# Antibody Edits Against a Roadblock/LC7 Domain-Containing Protein

The target is a Roadblock/LC7 domain-containing protein from a Myxococcales bacterium.

Target sequence: MSLDSTLAEFMSAGSGILGVALMDGDGIPIAETTQPEAGALLPEGEMSTLAVEFERVLGEADKAADAVVGGPLRETQIFMARFSLFFTRVADGLTLVVALEPNGNLGKARYLIRRKILDIREEIEVPQQLIAD

Starting antibody, heavy and light variable domains, each numbered sequentially from its first residue: VH: DVQLQESGPSLVKPSQTLSLTCSVTGDSITRRNWSWIRKFPGNRLEYMGYVYAAGFIFYNPSLKSRISITRDTSKNQYYLDLNSVTTEDTATYYCANRSGDYWGQGTLVTVSA VL: DIVLTQSPATLSVTPGNSVSLSCRASQSINRRLHWYQQKSHESPRLLIKAASELESGIPSRFSGSGSGTDFTLSINSVETEDFGMYFCQQSRQPPLTFGGGTKLEIK

A model of the two together, with the target as the first chain:
């Protein structure tokens, strides 16, 4: 699947990137890739587990953004002692999640996300079934 | 509270298209991911596909050449079309939200000459 | 596709006794395993989410355990309303899949 190759490029290009996942609003990964050694830093070595744990928090943040008429959240960054998470909204209910080790290159991670977000959008929009709405 | 209801024919002839409607009340279909699921005789359950809140679609690869899922947000409905049916498509068809909290009552569709 | 194998296919039990139902995944799904109950002429009902999280309104005699590839649904002191089909379902990756089911029936 071309989504798998797109996510794999995060792993090959980024310094300190522990993993990347494309998550839906039900906590189900559409695609996910992690470093083999990520188990030392990630719970169970899995990106989708992380995404699920933060799903409710991100949902509440979206509600707050709506309440102030700010529109949907575009991205959220969470810096923790053992790793950092980057949540970027690809589409409504679809989120790209990147995990970065503490000494990872933050600027590089943001750059990779910006470069890849369009590719990811193209992959999910390649002929969406015609929706009559 | 969220409720789902399947509607459509209970009998379809082989080679025809099976078409079902799921009517959703209590929430907007643009706020959740929705699925079509079928249960065969013999109690095997199969996810057929999903329509995501943003409107894109996932089809089970086993059905990809025959299946179409669409929605109409103004009617708060989503639809299943299964083309070129055979007797092996006889099943009870359910609509449900993808996380499984809410299910329709199910509709038996028999494919028979 | 991730295959879920449920055992036994049929389990006969006298009400009041306890039972365990097994679900084995073809690859690790961590804790992304859910349990459904389906009684005759009803829609499936979600019992347990994420291996062990009991859904609201489900009796506490139901519990789930496991992680990785081996999962168990336990029913402590089976009641007559518990008879029916039980399915496990994985949400680790699409396509989402169900196990073949375990029929719980009166002995």
């Amino acid at each position: 699947m071309s989504l798998d190759s797109t996510l794999a490029e995060f792993m090959s290009a980024g310094s300190g990137i522990l993993g990347v996942a494309l998550m839906d609003g039900d906590g189900i990964p559409i695609a996910e890739t992690t470093q083999p050694e990520a188990g030392a830093l990630l719970p169970e070595g899995e990106m989708s587990t992380l995404a699920v744990e933060f799903e409710r928090v991100l949902g509440e943040a979206d509600k707050a953004a709506d309440a102030v008429v700010g529109g949907p959240l575009r991205e959220t960054q969470i810096f923790m002692a053992r790793f950092s998470l980057f949540f970027t909204r690809v589409a409504d209910g679809l989120t790209l999640v990147v995990a970065l080790e503490p000494n990872g290159n933050l600027g590089k991670a943001r750059y990779l996300i910006r470069r890849k977000i369009l590719d990811i959008r193209e992959e999910i929009e390649v002929p969406q079934q015609l929706i009559a709405d | 509270d969220v409720q789902l209801q399947e509607s459509g024919p209970s009998l379809v002839k082989p080679s025809q298209t099976l078409s079902l409607t799921c009517s959703v009340t209590g929430d907007s279909i643009t706020r959740r991911n929705w699925s079509w699921i079928r249960k065969f005789p013999g109690n095997r359950l199969e996810y057929m596909g999903y329509v995501y809140a943003a409107g894109f679609i996932f089809y089970n690869p086993s059905l990809k050449s025959r299946i179409s899922i669409t929605r109409d947000t103004s009617k708060n409905q989503y639809y299943l079309d299964l083309n070129s049916v055979t007797t092996e498509d006889t099943a009870t068809y359910y609509c449900a939200n993808r996380s499984g909290d809410y299910w329709g009552q199910g509709t038996l569709v028999t494919v028979s000459a | 596709d991730i295959v879920l194998t449920q055992s036994p296919a049929t389990l006969s039990v006298t009400p009041g006794n306890s039972v365990s139902l097994s679900c084995r995944a073809s690859q690790s799904i961590n804790r992304r395993l859910h349990w459904y109950q389906q009684k005759s002429h009803e829609s499936p009902r979600l019992l347990i989410k994420a291996a062990s999280e009991l859904e609201s309104g489900i009796p506490s005699r139901f519990s789930g355990s496991g992680s990785g590839t081996d999962f168990t649904l336990s029913i402590n002191s089976v009641e007559t309303e518990d008879f029916g089909m039980y399915f496990c379902q994985q949400s680790r990756q699409p396509p989402l899949t169900f196990g073949g089911g375990t029929k719980l029936e009166i002995k």

Everything here is computed, not measured: the structures are modelled, and each verdict on binding rests on a model's own score for the interface.

## Round 1

Two heavy-chain edits came together on the starting design, which serves as the incumbent: Y52->L/R98->L. Y52 lay against D24 and I30 of the target. R98 formed salt bridges with target D24 and D26 and also touched I28.

Predicted affinity was far lower, so the incumbent stayed. The model found no dependable placement for either leucine, leaving no new contacts to read. A likely reason is that leucine, having no polar group, cannot answer the acids D24 and D26, though the round does not separate the two edits.

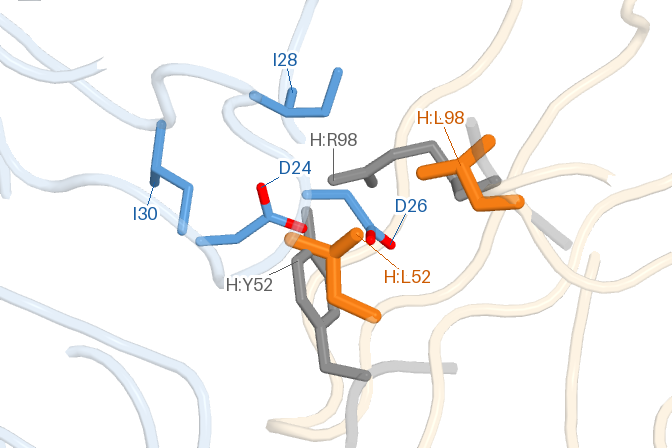
Heavy Y52->L and R98->L near target D24, D26, I28 and I30, with old side chains in gray, new ones in orange and target residues in blue. Dashes in these pictures mark polar contacts in a single prediction; the discussion ignores those that don't recur across predictions.

## Round 2

The light chain took N30->E/S91->Y. N30 rested on target E44 and hydrogen-bonded to E46, while S91 sat against I28.

The pair was predicted to impair binding, and the incumbent was kept. E30 now hydrogen-bonded to target T49, and Y91 still met I28. The whole pose shifted, however, and heavy A54 lost its contact with D92. Glutamate probably suits this spot poorly because it adds negative charge close to E44 and E46. How much Y91 mattered is unknown.

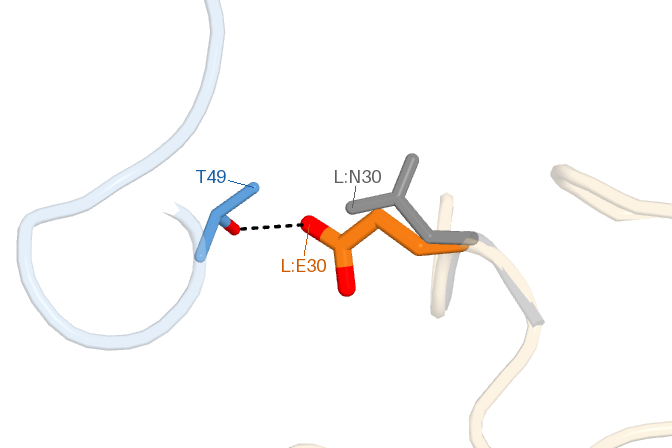
Light N30->E near target T49, with the old binder laid onto the new pose.

## Round 3

This round joined heavy A54->K with light R32->H/R92->N. A54 touched target D92. R32 packed on S48 and hydrogen-bonded to its backbone, and R92 made salt bridges with E32 and E46.

The triple edit underperformed the incumbent in silico by a wide margin and was dropped. None of the new side chains could be placed with confidence. Losing the positive charge of R92 beside two glutamates is a plausible cause, but three edits moved at once.

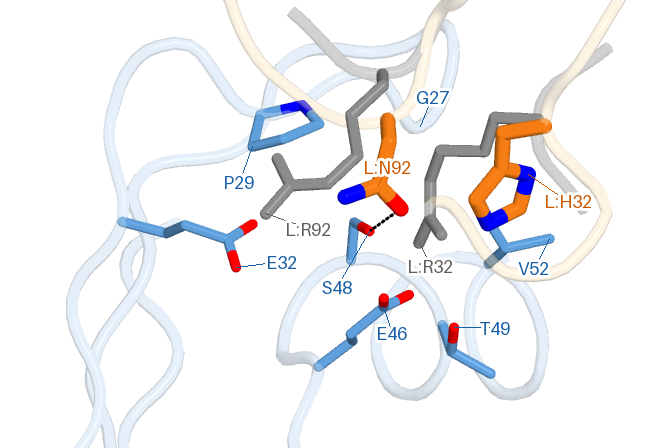
Light R32->H and R92->N near target G27, P29, E32, E46, S48, T49 and V52.

## Round 4

Heavy Y52->F was combined with light S52->D/P94->L. Heavy Y52 touched target D24 and I30, light S52 had no steady contact, and light P94 leaned on I28.

Predicted binding was reduced, and the incumbent remained. F52 kept both of its neighbors, D52 still reached nothing steadily, and L94 stayed on I28. Light N30 gained a hydrogen bond to T49, while heavy A54 lost D92. These small changes do not clearly explain the drop, nor do they show which edit caused it.

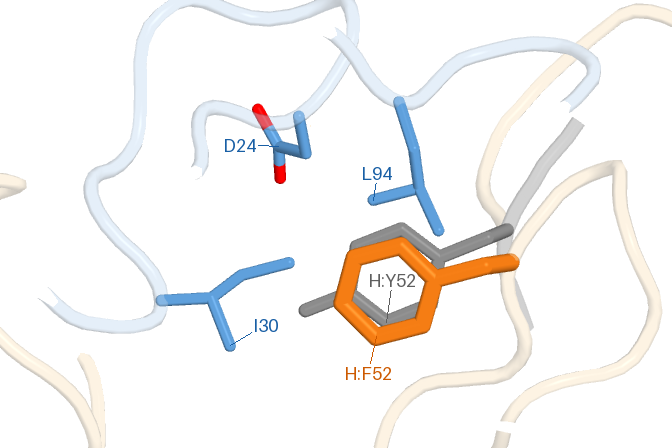
Heavy Y52->F near target D24, I30 and L94.

## Round 5

A single light-chain edit, P94->L, was made on the starting design. As before, P94 touched only I28 of the target.

This time predicted affinity was higher, and the design with L94 became the incumbent. L94 now reached both I28 and I30, so the gain may come from a flexible, greasy side chain covering more of a greasy surface. The result also suggests that the drop in round 4 came from the companion edits or from the combination.

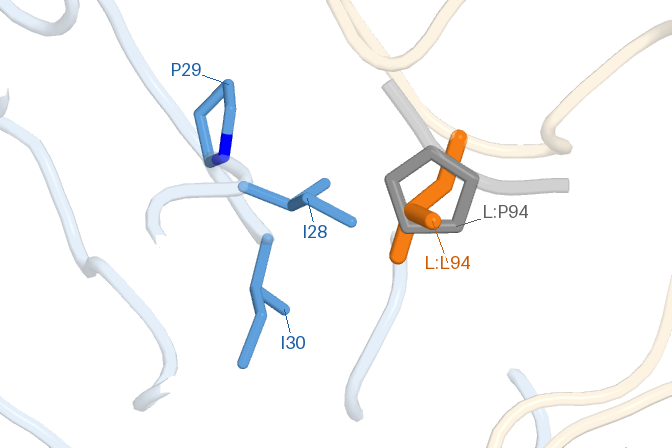
Light P94->L near target I28, P29 and I30.

## Round 6

Light R32->F was tried alone. In the incumbent, R32 formed a salt bridge with target E46, packed on S48, and hydrogen-bonded to S48, including its backbone.

The edit was predicted to impair binding and was not kept. F32 packed on S48 and V52 but made none of the polar contacts. Phenylalanine carries no charge to pair with E46, which probably outweighed the new contact with V52.

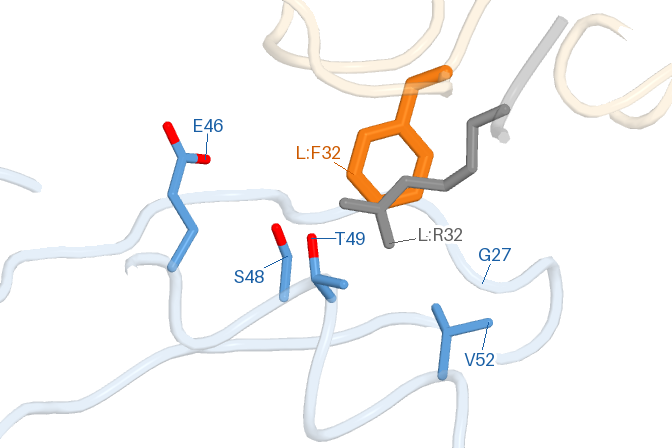
Light R32->F near target G27, E46, S48, T49 and V52.

## Round 7

Heavy R98->E was joined by light R92->Q/L96->I. R98 paired with target D24 and D26 and packed on D26 and I28. R92 paired with E32 and E46, and L96 sat on I28.

Predicted binding was greatly reduced, so the incumbent held. No reliable positions emerged for the three new side chains. E98 would bring negative charge toward two aspartates, a likely source of repulsion, although the other edits may share the blame.

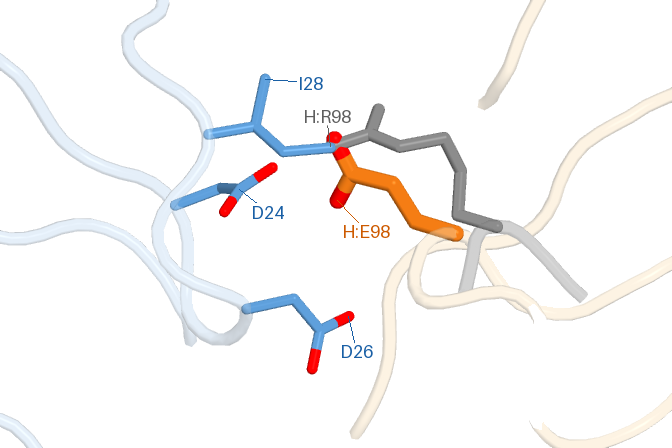
Heavy R98->E near target D24, D26 and I28.

## Round 8

Light R92->K kept the positive charge at a position where arginine paired with target E32 and E46 and packed on E46.

On its own, the edit is expected to hurt, and R92 was retained. K92 preserved both salt bridges and the packing on E46, yet light R32 lost its hydrogen bond to the backbone of S48. Charge alone therefore seems insufficient here. The loss at R32 may contribute, but the contacts explain the result only in part.

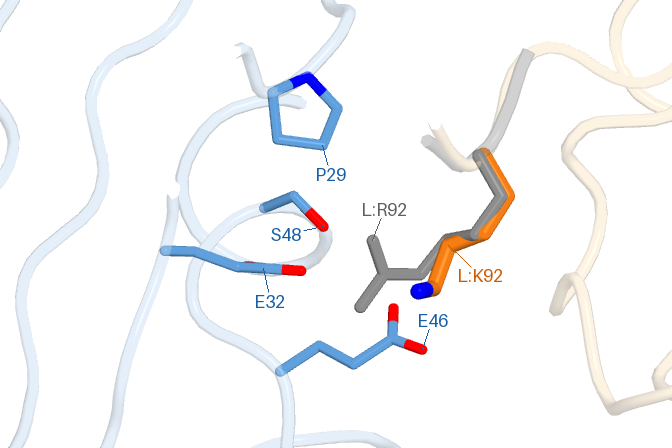
Light R92->K near target P29, E32, E46 and S48.

## Round 9

Light L96->V trimmed a side chain that packed on target I28.

The variant underperformed the incumbent in silico and was set aside. V96 only grazed I28. The simplest inference is size: valine is shorter than leucine and fills the contact less well.

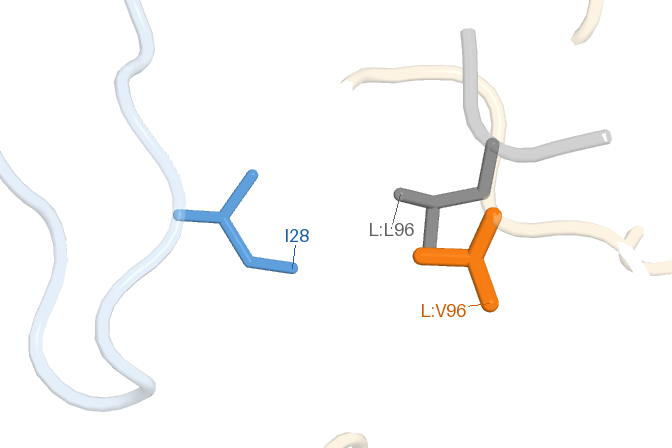
Light L96->V near target I28.

## Round 10

Heavy A54->N was paired with light L94->R. A54 made only marginal contact with target D92, whereas L94 packed on I28 and I30.

Predicted affinity was far lower, and neither edit was kept. Yet N54 packed on D92 and hydrogen-bonded to its backbone, while R94 packed on I30 and hydrogen-bonded to that residue's backbone. The pose also shifted, bringing heavy N33 onto D26, heavy F56 onto E125 and light N30 onto E46. R94 did lose I28, but with so many contacts gained, the list does not explain so large a drop.

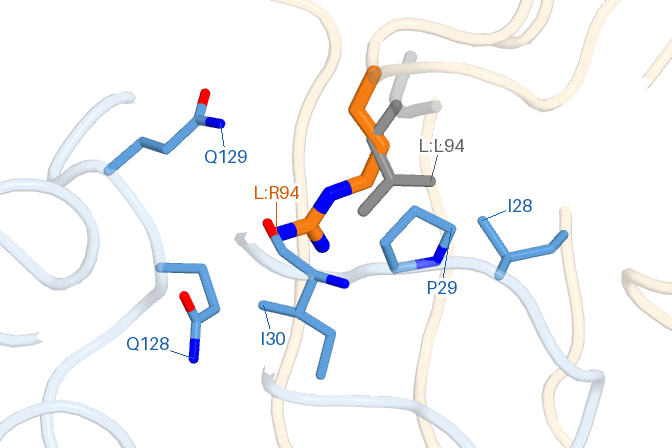
Light L94->R near target I28, P29, I30, Q128 and Q129.

## Round 11

Light R92->N was tested by itself, replacing the arginine that paired with target E32 and E46.

Binding was predicted to be weaker, and the incumbent stayed in place. N92 merely brushed P29 and S48. The pose moved as well, with light R32 gaining V52 but losing its salt bridge to E46. Asparagine is shorter and uncharged, so it probably cannot replace arginine's pairing with the two glutamates.

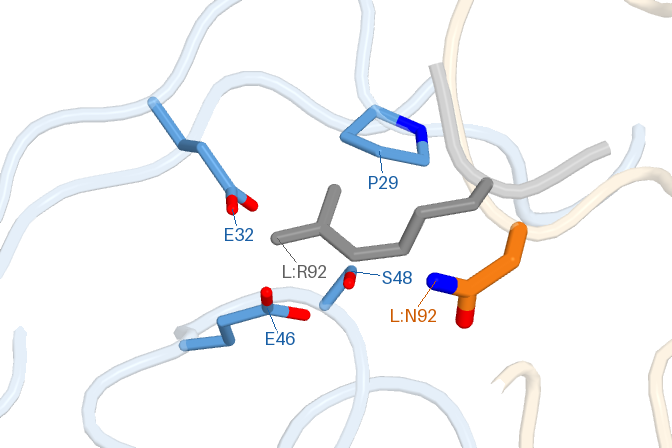
Light R92->N near target P29, E32, E46 and S48.

## Round 12

Heavy F58->Y came with light L96->A. F58 had no steady contact with the target, while L96 packed on I28.

The pair is expected to hurt binding badly, and the incumbent was unchanged. The model gave no trustworthy placement for either residue. Alanine is probably too small to cover I28, in keeping with the valine result, but any part played by Y58 cannot be separated.

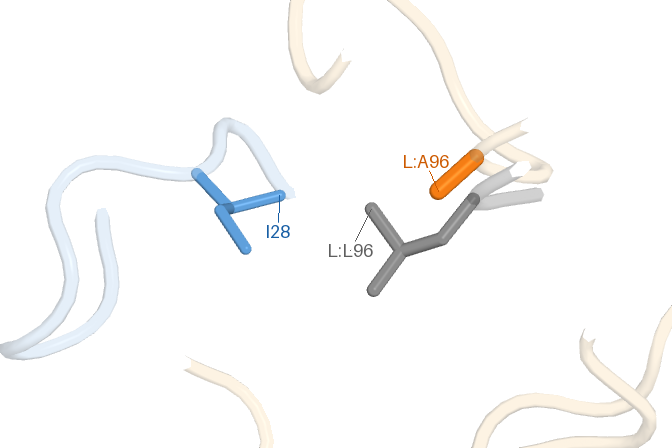
Light L96->A near target I28.

## Round 13

Three heavy-chain edits arrived together: A53->R/F58->L/R98->Q. A53 and F58 lacked steady target contacts. R98 held salt bridges to D24 and D26 and packed on D26 and I28.

Predicted binding was improved, and all three edits joined L94 in the new incumbent. R53 formed a salt bridge with target D92 and packed on D92 and G93. L58 grazed I30, and Q98 hydrogen-bonded to D24 and D26 while still touching I28. Heavy F56 also gained L3. The new charge pairing at D92 is a plausible contributor, but no edit can be credited alone.

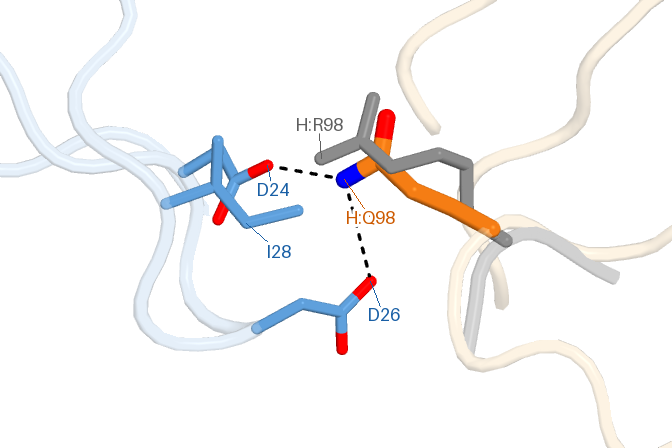
Heavy R98->Q near target D24, D26 and I28.

## Round 14

The light chain took R32->L/S91->M/L94->Q. R32 paired with target E46 and bonded to S48, while S91 and L94 both packed on I28.

The trio was predicted to impair binding, so none was carried forward. L32 had no steady contact, M91 stayed on I28, and Q94 touched I28 and L130. Heavy R53 lost its packing on D92, and light R92 lost its packing on E46. Leucine's inability to pair with E46 is one likely cause among the three edits.

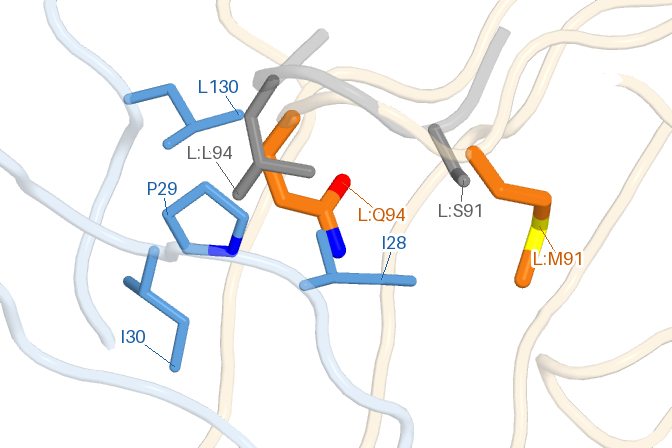
Light S91->M and L94->Q near target I28, P29, I30 and L130.

## Round 15

Heavy R53->Y was combined with light N30->H. R53 had its salt bridge with target D92 and packed on D92 and G93, and N30 hydrogen-bonded to T49.

Predicted affinity fell sharply, and the incumbent was kept. Y53 hydrogen-bonded to D92 and the backbone of G93 and packed on both, while H30 bonded to and packed on E44 and E46. In the shifted pose, light R32 gained the backbone of G27 but lost its salt bridge with E46 and a hydrogen bond to S48. Heavy F56 lost L3. Tyrosine has no positive charge to offer D92, which may matter, though the edits are not separable.

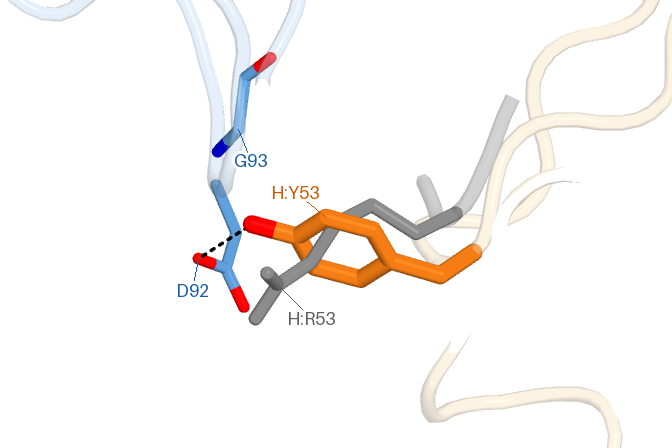
Heavy R53->Y near target D92 and G93.

## Round 16

Heavy Q98->R restored the original arginine, alongside light L94->K. Q98 hydrogen-bonded to target D24 and D26 and touched I28, where L94 also packed.

In silico, the pair fell far short of the incumbent and was rejected. R98 regained both salt bridges and packed on D26 and I28. K94 packed on I30 and hydrogen-bonded to the backbone of P29, but no longer covered I28. Light N30 gained E46, while heavy F56 lost L3 and light R32 lost the backbone of S48. Trading a greasy side chain for a charged one beside I28 is a reasonable suspect, not a proven one.

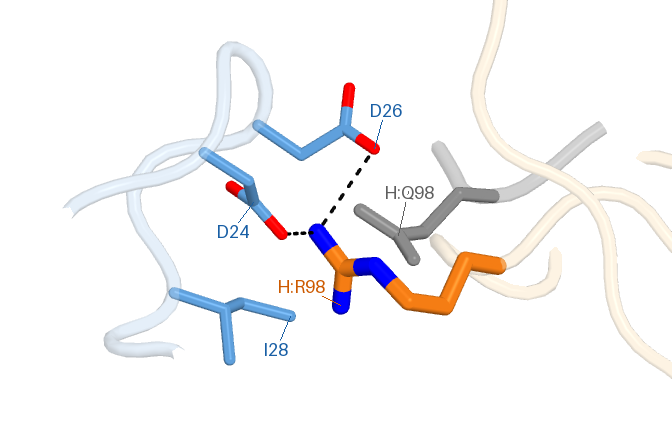
Heavy Q98->R near target D24, D26 and I28.

## Round 17

Heavy A54->S/S99->L changed two neighbors of the acidic surface. A54 packed on target D92, and S99 only skimmed D26.

The pair outperformed the incumbent in silico, and both edits were retained. S54 lightly touched A91, D92 and L94, while L99 packed on D26. The larger leucine's fuller contact may help, but the gain belongs to the pair.

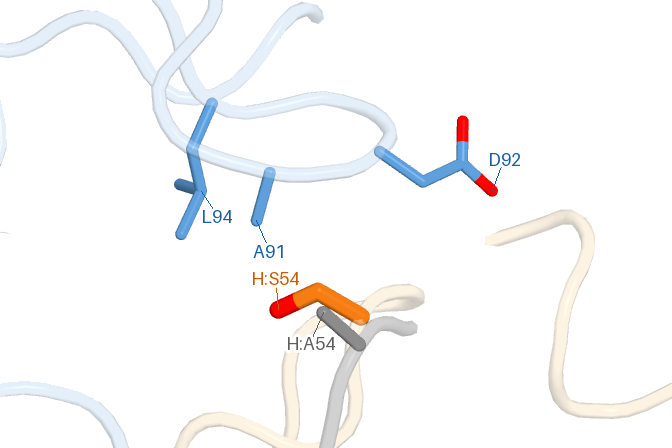
Heavy A54->S near target A91, D92 and L94.

## The final design

The best design overall is the one from round 17. It carries heavy R53, S54, L58, Q98 and L99 and light L94, and its predicted affinity is far higher than that of the starting antibody.

Final sequence: VH: DVQLQESGPSLVKPSQTLSLTCSVTGDSITRRNWSWIRKFPGNRLEYMGYVYRSGFILYNPSLKSRISITRDTSKNQYYLDLNSVTTEDTATYYCANQLGDYWGQGTLVTVSA VL: DIVLTQSPATLSVTPGNSVSLSCRASQSINRRLHWYQQKSHESPRLLIKAASELESGIPSRFSGSGSGTDFTLSINSVETEDFGMYFCQQSRQLPLTFGGGTKLEIK

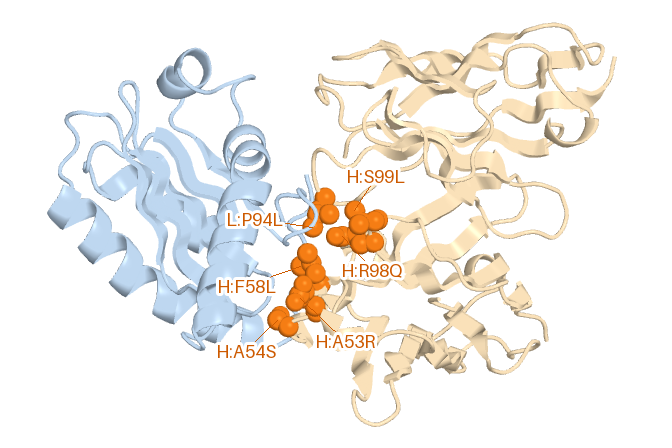
The whole final complex, with the target in pale blue, the binder in pale orange, and side chains that differ from the start shown as orange spheres.

## What this target wants from a binder

The predictions favor a binder that answers acidic residues with matching polar or positive groups and covers the greasy patch between them.

The clearest lessons come from the light chain. Position 92 favors arginine, facing target E32 and E46: lysine and asparagine each lowered predicted binding when tried alone. Position 32 also favors arginine, for E46 and S48. Phenylalanine failed there alone, and histidine and leucine failed in combinations. Position 96 favors leucine on I28. Valine was worse alone, and alanine and isoleucine appeared only in losing combinations. Position 94 favors leucine over proline, while arginine, lysine and glutamine there all sat in losing groups.

The heavy-chain lessons are less certain, because every edit there came in company. Position 98 should be able to hydrogen-bond to D24 and D26. Glutamine was part of a gain, while leucine and glutamate were part of large losses. Arginine at 53, facing D92, and leucine at 99, against D26, also belong to improved designs. Y52 is best kept, since both of its replacements came in losing rounds. Heavy F56, which spans L3, I30, L94, I124 and Q128 in the final model, was never edited, so its importance is untested.

The main things to avoid are negative charge facing the target's acids, shortened side chains over I28, and polar replacements at light 94. Extra contacts are no guarantee either: round 10 gained several and was still predicted to bind far worse.